# Replacements in an antibody Fv against UPF0102 protein SE15_06040

The site on UPF0102 protein SE15_06040, from Anaerolineae, posed a problem of mixed chemistry. Alanine and leucine side chains lay among arginines and glutamates on a helix, with a strand and the N-terminal loop nearby. A binder had to cover the nonpolar surface without stranding charges or backbone groups away from water.

Target sequence: MKNYNHSLGSWGERLAAAYLAERGFEILERNFYTPYGELDLVIRRANEMVFVEVKTRSSEMFGWPELALTPKKRAHLLNAALYYLEQHPEFEGDWRIDVIAIRRVIGKKSPELLWIENVLA

Starting Fv: VH: QVQLVESGGGVVQPGRSLRLSCAASGFTFSNYDMHWVRQAPGKGLEWVAIIWYDGNKKYYADSVKGRFTISRDNSKNTLHLQMNSLRAEDTAIYYCARNLESRGPDDYIGLIAVWGQGTTVTVSS VL: QSVLTQPPSVSEAPRQRVTISCSGSSSNIGDYEINWYQQFPGKAPKLLIYYDDFRPSGVSDRFSGSKSGTSASLAISGLQSEDEAYYYCAADDSIRKSYVFGGGTKLTVL

Predicted complex (target, then binder):
């Protein structure tokens, strides 16, 4: 096996993937490069494709990672998603962009996860 | 409904061979790494083998290396375990199992989440 | 001996809290997330806790997990007779290139 990546970001992406998979989504891509930026997760359930941005924070203080996407980040995610869809013309279902925010408060029992659907709407 | 249905168990003599099968349904079989896990009578769970979603990598427990071969046929949605040179200590219920995530991280055997009901193998004279 | 060490049995009275320990090494619990399985007699195992402390849909919040260093615990609060089962911890192991289980713990509700 290759070395296990222990970075906070990689931990958050693995947790988000497991959380979504338990809820019936198949993971199609992880860390997918496009000319417009990286898609953290591309997932699918039936005729629904979702592009997931994962944000992770660990601190001794309460607080979520920044949940709002800047206009620039929104444009990059949209263009990255459209790029992916263009590469997969066989897919004709609905699609959206979601954010999963994960925080690990040092001294707390377990991490917390917030799933915000359809953030470009 | 995700389903895993094992078959091919039975009673065999030591030194003989047996081939187990697992029929998968309710998910895209070719996207998931698959496992065999066994449980001897009155004992705990023992992981046996994994095969990657595309069949390109396989790992085995030391107790079965060189005797067992895991394989898959993605066109038929089936997983197999060829068991050669069977020993009394191979007596167990054999479970087909699937990872939680499709195409898991490349440095991770995986989180086993879905189990079949098992097929019993008894090795005795 | 199993790769991960669990007590063979634990018991406690109804409505009380019990913990089941799981001890491993840097090559498994130290580096990887730990999962827990519940198994009733004659049944296949069921995923109970994943990724250290996350619960699948349908699993009661009376079940919780924790991990520190190379050790982990499953806690069950408000014990009920239907909690009597075997409980297994499990994780990936980089040295063995395998998935590894604890020996299992039989929970008895007195």
């Amino acid at each position: 096996m290759k070395n296990y990546n222990h970075s906070l970001g990689s931990w958050g992406e693995r947790l988000a993937a497991a959380y979504l998979a338990e809820r019936g989504f198949e993971i199609l891509e992880r860390n997918f490069y496009t000319p417009y930026g990286e898609l953290d997760l591309v997932i699918r359930r039936a005729n629904e494709m979702v592009f997931v941005e994962v944000k992770t924070r660990s601190s001794e203080m309460f607080g979520w990672p920044e949940l709002a996407l800047t206009p620039k980040k929104r444009a990059h995610l949209l263009n990255a998603a459209l790029y992916y869809l263009e590469q997969h013309p066989e897919f004709e279902g609905d699609w959206r962009i979601d954010v999963i925010a994960i925080r690990r408060v040092i001294g707390k029992k377990s991490p917390e996860l917030l799933w915000i659907e359809n953030v470009l709407a | 409904q995700v389903q895993l249905v094992e078959s091919g168990g039975g009673v065999v003599q030591p030194g003989r061979s047996l081939r187990l099968s697992c029929a998968a349904s309710g998910f895209t079989f070719s996207n998931y790494d698959m496992h065999w896990v066994r449980q001897a009578p009155g004992k705990g769970l023992e992981w046996v083998a994994i095969i990657w979603y595309d069949g390109n990598k396989k790992y085995y427990a030391d107790s079965v290396k060189g005797r067992f071969t895991i394989s898959r046929d993605n066109s038929k949605n089936t997983l197999h375990l060829q068991m050669n040179s069977l020993r009394a200590e191979d007596t167990a219920i054999y479970y087909c199992a699937r990872n939680l995530e499709s195409r898991g991280p490349d440095d991770y055997i995986g989180l086993i989440a879905v189990w079949g009901q098992g097929t019993t193998v008894t090795v005795s004279s | 001996q199993s790769v991960l060490t669990q007590p063979p049995s634990v018991s406690e009275a109804p409505r009380q809290r019990v913990t089941i320990s799981c001890s491993g090494s840097s090559s498994n619990i130290g580096d990887y997330e730990i999962n827990w399985y519940q198994q009733f007699p004659g049944k296949a195992p069921k995923l109970l806790i994943y990724y250290d402390d996350f619960r699948p849909s349908g699993v009661s919040d009376r079940f919780s997990g924790s991990k520190s260093g190379t050790s982990a615990s499953l806690a069950i609060s408000g014990l009920q007779s239907e909690d009597e089962a075997y409980y297994y911890c499990a994780a990936d192991d980089s040295i063995r290139k395998s998935y590894v289980f604890g020996g299992g713990t039989k929970l008895t509700v007195l």

All structures and outcomes were computed, and none was measured experimentally. Binder residues are marked HC (heavy chain) or LC (light chain), and unmarked residues belong to the target. Numbering is sequential along each chain. Each variant was made from the parent, meaning the best design at that point, and compared with it.

## LC F54Y

LC Phe54, in CDR-L2, lay against Leu15, Tyr19, Pro111 and Leu113. With tyrosine there, predicted binding was essentially unchanged, and the parent was kept. The ring lost Leu113 but held its other partners, suggesting that the hydroxyl added little to this hydrophobic patch.

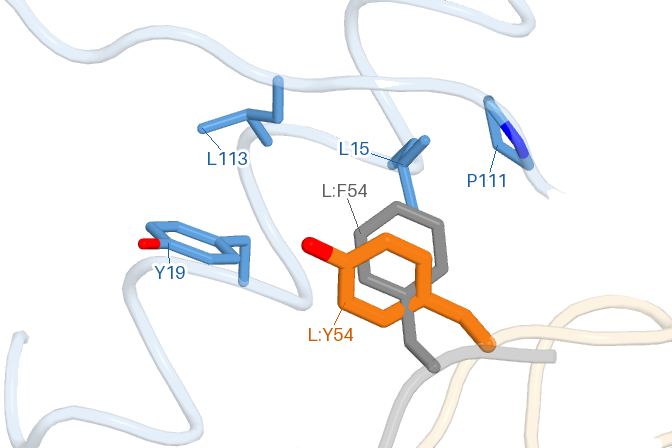
LC F54Y is shown with the old side chain in gray, the new one in orange, and target Leu15, Tyr19, Pro111 and Leu113 in blue. In every panel, a dashed line is a polar contact in that particular model; the text follows the consensus of the predictions, so the two can differ.

## HC I109L

HC Ile109, in CDR-H3, touched Met1. Its isomer leucine left predicted binding about the same and was not adopted. The Met1 contact lapsed, perhaps offset by a new hydrogen bond from HC Glu101 to the Ala18 backbone.

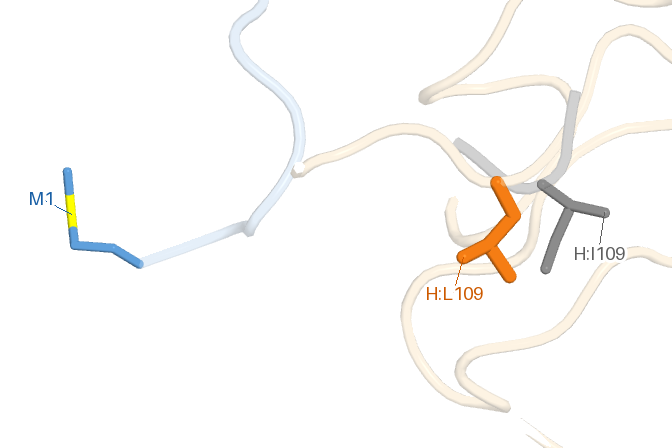
HC I109L is shown with target Met1.

## HC D106R

HC Asp106, in CDR-H3, only grazed Lys2. Reversing its charge strengthened predicted binding, and this variant became the parent. The arginine found no lasting partner, but HC Ser102 gained contact with Glu26 and HC Tyr108 with Arg14. The benefit may have been indirect, through the way the loop settled.

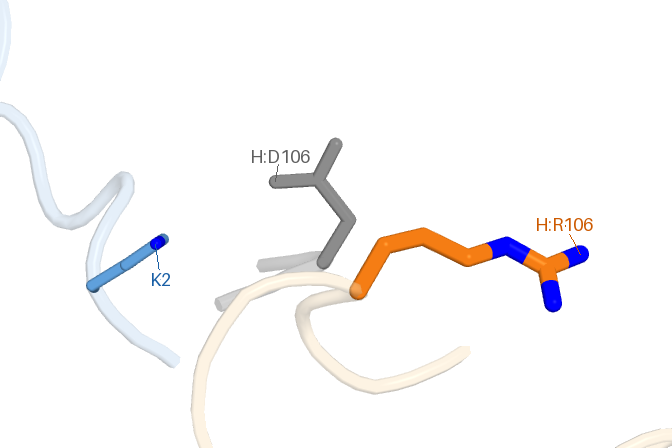
HC D106R is shown with target Lys2.

## HC D107L and LC P56E

HC Asp107, in CDR-H3, rested against Asn3 and Tyr4, and LC Pro56, in CDR-L2, against Glu22. Predicted binding was far weaker with leucine and glutamate, so both were dropped. The complex could not be modelled reliably. Removing a charge from polar surroundings or placing an acid beside Glu22 could each have been responsible.

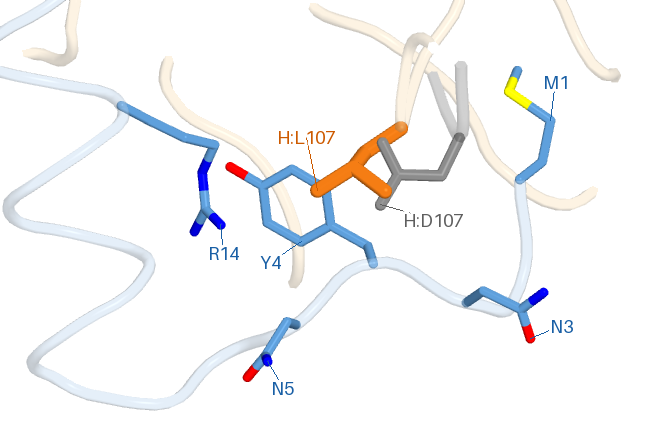
HC D107L is overlaid on the parent's pose with target Met1, Asn3, Tyr4, Asn5 and Arg14.

## HC L100I and LC E33L

HC Leu100, in CDR-H3, covered Ala18, Ala21 and Glu22, while LC Glu33, in CDR-L1, hydrogen-bonded to Tyr4. Isoleucine and leucine together made predicted binding much weaker, and the parent stood. No dependable arrangement emerged. Leucine could not have supplied the side-chain hydrogen bond, and β-branched isoleucine may have fitted the helix poorly.

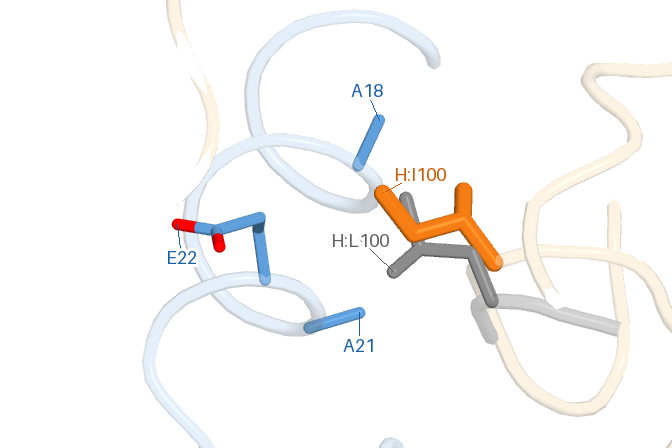
HC L100I is shown with target Ala18, Ala21 and Glu22.

## HC E101M

HC Glu101, in CDR-H3, lay along Ala17, Ala18 and Ala21 and formed a salt bridge with Arg30. Methionine gave weaker predicted binding and was not kept. It preserved the alanine contacts but could not pair with Arg30, which probably explained the loss. A new salt bridge between LC Glu33 and Arg14 apparently did not compensate.

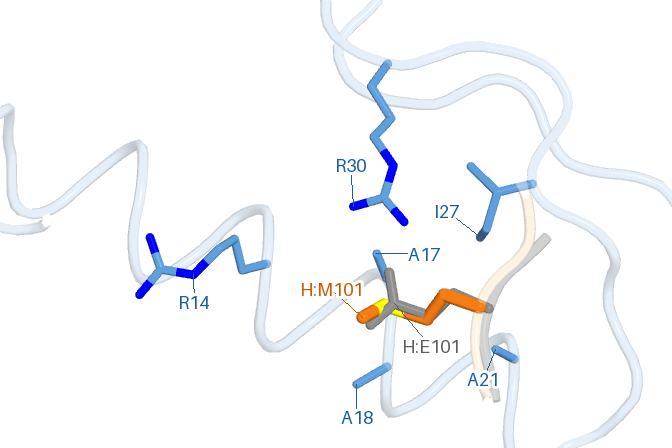
HC E101M is shown with target Arg14, Ala17, Ala18, Ala21, Ile27 and Arg30.

## LC D31N and LC D92T

LC Asp31, in CDR-L1, contacted His6, and LC Asp92, in CDR-L3, brushed Met1. Predicted binding weakened with these neutral replacements, leaving the parent in place. The asparagine only skimmed Tyr4, and the threonine had no stable partner. CDR-H3 also lost contacts with Asn3, Arg14 and Arg30, so the disturbance may have spread across the interface.

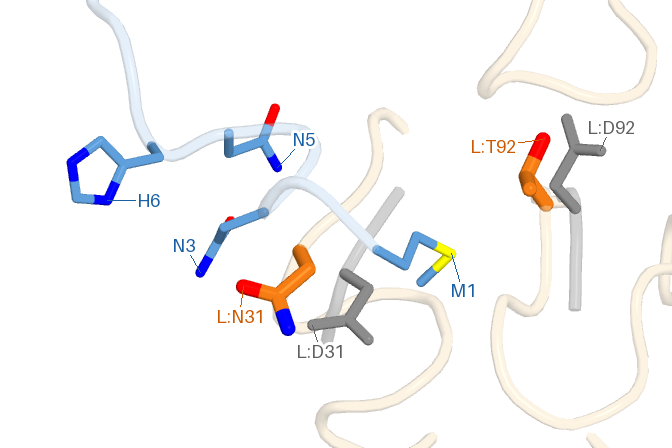
LC D31N and LC D92T are shown with target Met1, Asn3, Asn5 and His6.

## HC S102N and HC D107F

In CDR-H3, HC Ser102 touched Glu26, hydrogen-bonded to the Ile27 backbone and bonded to Arg30 through its own backbone. HC Asp107 met Asn3 and Tyr4. The variant with asparagine and phenylalanine had far weaker predicted binding and was set aside. Its placement was too uncertain to assign contacts, though either larger side chain might have crowded the loop.

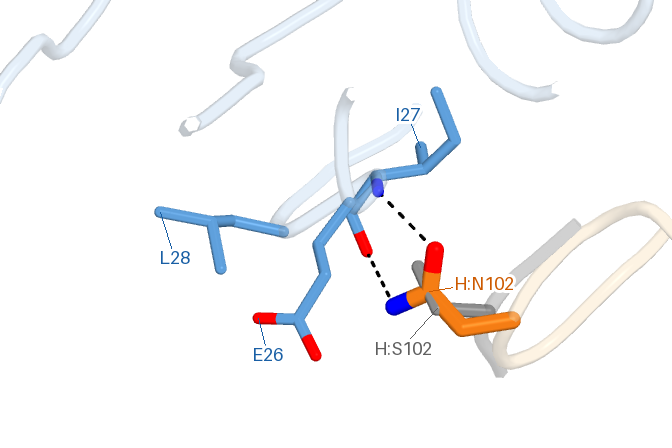
HC S102N is shown with target Glu26, Ile27 and Leu28.

## LC D53S and LC S57T

In CDR-L2, LC Asp53 hydrogen-bonded to Ser110, and LC Ser57 held Glu22 through both backbone and side chain. Predicted binding was stronger with serine and threonine, and both entered the parent.

The hydrogen bonds persisted. Nearby, LC Tyr51 left Ala18, settled against Trp11 and bonded to the backbones of Trp11 and Leu15. That adjustment may have supplied the gain, which could not be assigned to either replacement alone.

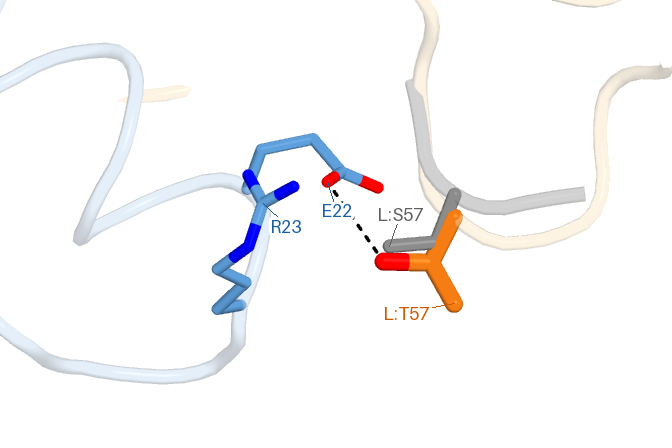
LC S57T is shown with target Glu22 and Arg23.

## HC S102Y

HC Ser102 still engaged the strand at Glu26, Ile27 and Arg30. Tyrosine greatly weakened predicted binding, so serine stayed. The ring lay on Ile27 and Leu28 and bonded to the Leu28 backbone, but the original hydrogen bonds disappeared, as did the contact of HC Pro105 with Arg30. The position seemed to need a small side chain, consistent with the earlier asparagine variant.

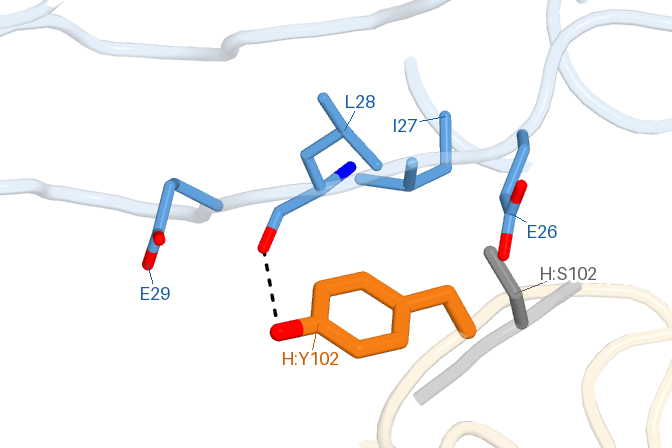
HC S102Y is shown with target Glu26, Ile27, Leu28 and Glu29.

## LC P56I and LC T57Y

LC Pro56 leaned on Glu22, which LC Thr57 held through backbone and hydroxyl. Isoleucine and tyrosine gave much weaker predicted binding and were discarded. The isoleucine still met Glu22, but the tyrosine kept only the backbone bond. Losing the short hydroxyl side chain or proline's rigidity may have outweighed a new bond from LC Tyr50 to Glu22.

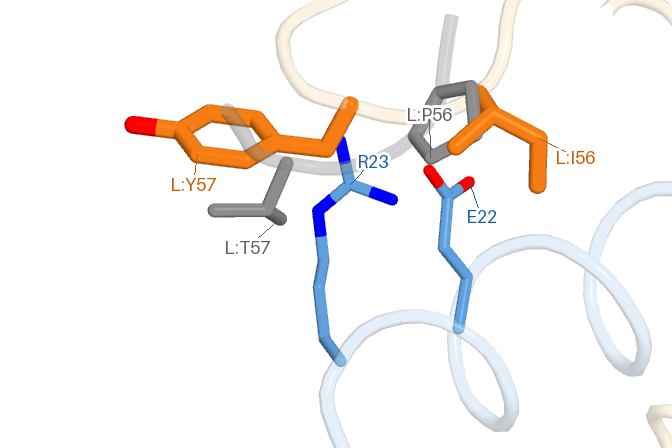
LC P56I and LC T57Y are shown with target Glu22 and Arg23.

## HC L100V and HC E101Y

HC Leu100 and HC Glu101 covered the helix alanines and reached Glu22 and Arg30, respectively. With valine and tyrosine, predicted binding was far weaker, and neither was retained. Valine scarcely reached Ala18 and Ala21. Tyrosine touched Ala17 and Arg30 and bonded to the Arg14 backbone. Poorer coverage and the missing Arg30 salt bridge were both plausible causes.

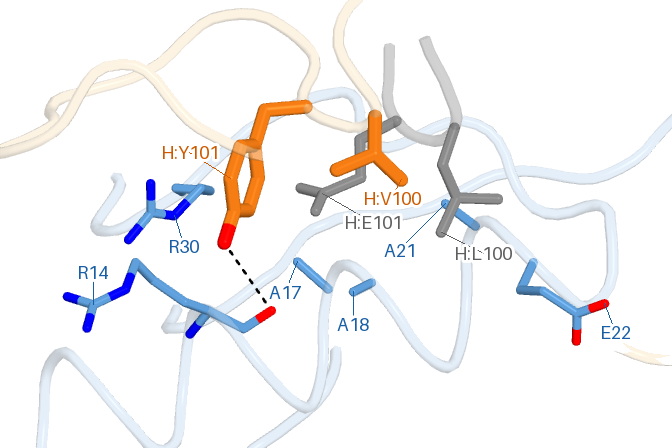
HC L100V and HC E101Y are shown with target Arg14, Ala17, Ala18, Ala21, Glu22 and Arg30.

## HC E101Y and LC T57S

Tyrosine again replaced HC Glu101, the partner of Arg30, while LC Thr57, bonded to Glu22, reverted to serine. Predicted binding weakened sharply, and the parent remained. The ring met Ala18 and Arg30, and the serine held Glu22 only through its backbone. Although the two effects were not separated, the lost Arg30 salt bridge was a likely contributor, being common to every replacement of HC Glu101.

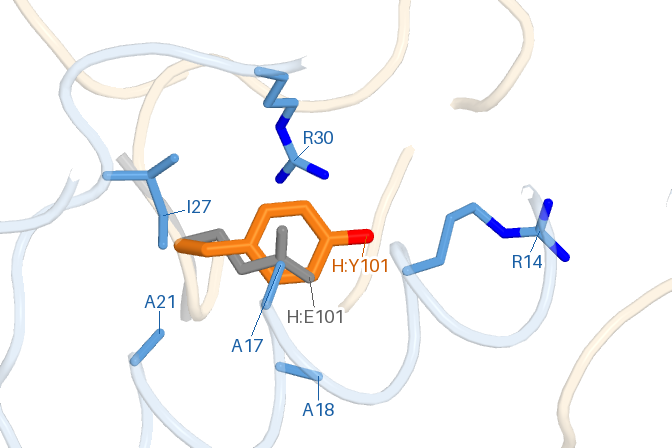
HC E101Y is shown with target Arg14, Ala17, Ala18, Ala21, Ile27 and Arg30.

## LC Y51E

LC Tyr51, in CDR-L2, lay across Trp11, Arg14 and Leu15 and hydrogen-bonded to the helix backbone. Glutamate made predicted binding much weaker and was rejected. It touched Leu15 and Ala18, but the Fv shifted, losing contacts with Tyr4 and His6. Despite the nearby Arg14, an acid apparently could not substitute for the broad ring in seating the binder.

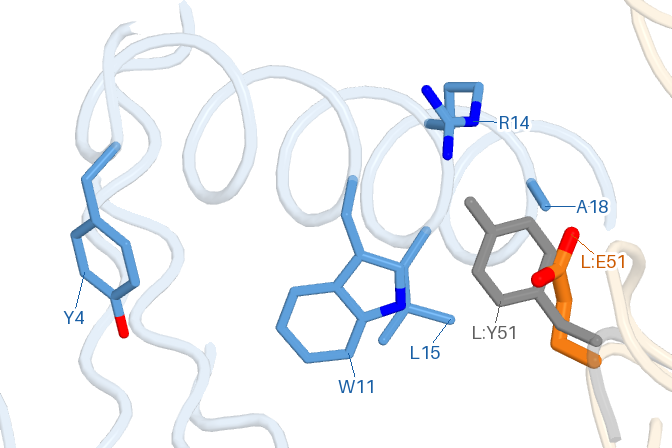
LC Y51E is shown with target Tyr4, Trp11, Arg14, Leu15 and Ala18.

## HC Y108H and LC S94Q

HC Tyr108, in CDR-H3, touched Tyr4, whereas LC Ser94, in CDR-L3, had no consistent partner. Histidine and glutamine produced stronger predicted binding, and both were carried forward.

The histidine contacted Tyr4 and Arg14, and the longer glutamine reached Met1 and hydrogen-bonded to Asn3. HC Tyr59 also met Met1, HC Arg106 paired backbones with Lys2, and HC Arg103 bonded to the Leu28 backbone. A fuller grip on the N-terminal loop probably outweighed the helix contacts that LC Tyr51 gave up, though neither replacement was tested alone.

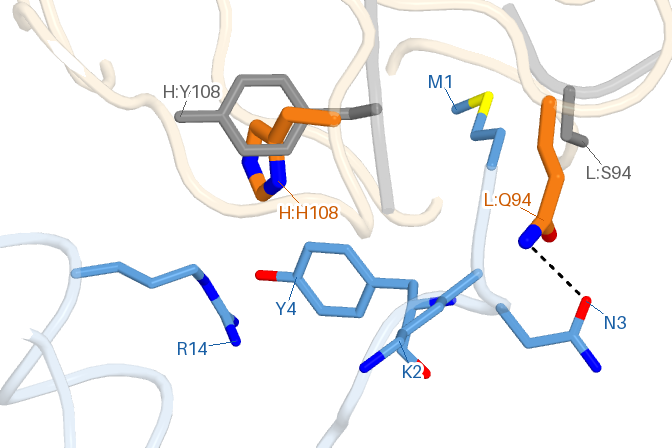
HC Y108H and LC S94Q are shown with target Met1, Lys2, Asn3, Tyr4 and Arg14.

## HC D106R and Y108H with LC D53S, S57T and S94Q

The best design combined these five replacements. Its predicted binding was far stronger than that of the starting Fv, and its interface was modelled with confidence.

Final Fv: VH: QVQLVESGGGVVQPGRSLRLSCAASGFTFSNYDMHWVRQAPGKGLEWVAIIWYDGNKKYYADSVKGRFTISRDNSKNTLHLQMNSLRAEDTAIYYCARNLESRGPRDHIGLIAVWGQGTTVTVSS VL: QSVLTQPPSVSEAPRQRVTISCSGSSSNIGDYEINWYQQFPGKAPKLLIYYDSFRPTGVSDRFSGSKSGTSASLAISGLQSEDEAYYYCAADDQIRKSYVFGGGTKLTVL

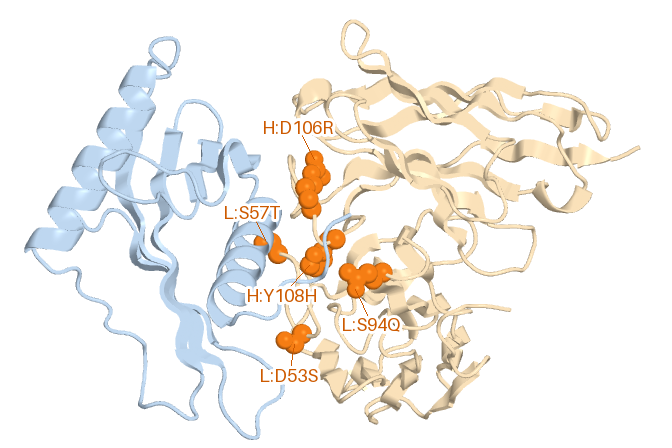
The final complex is shown with the target in pale blue, the binder in pale orange and side chains that differ from the start as orange spheres.

The predictions most clearly favored an acid at HC 101 to pair with Arg30, a small hydrogen-bonding residue at HC 102 against the strand, and tyrosine at LC 51 on the helix. Phenylalanine and tyrosine served about equally at LC 54, and arginine was preferred to aspartate at HC 106.

Paired replacements gave less direct support for leucine at HC 100 over the alanines, aspartate at HC 107, serine at LC 53, and proline and threonine at LC 56 and 57 beside Glu22. They also favored histidine at HC 108 with glutamine at LC 94, polar side chains able to reach the N-terminal loop. The predictions argued against removing the Arg30 salt bridge, adding bulk beside the strand, putting an acid in place of the ring on the helix, or trading polar contacts for larger hydrophobic groups.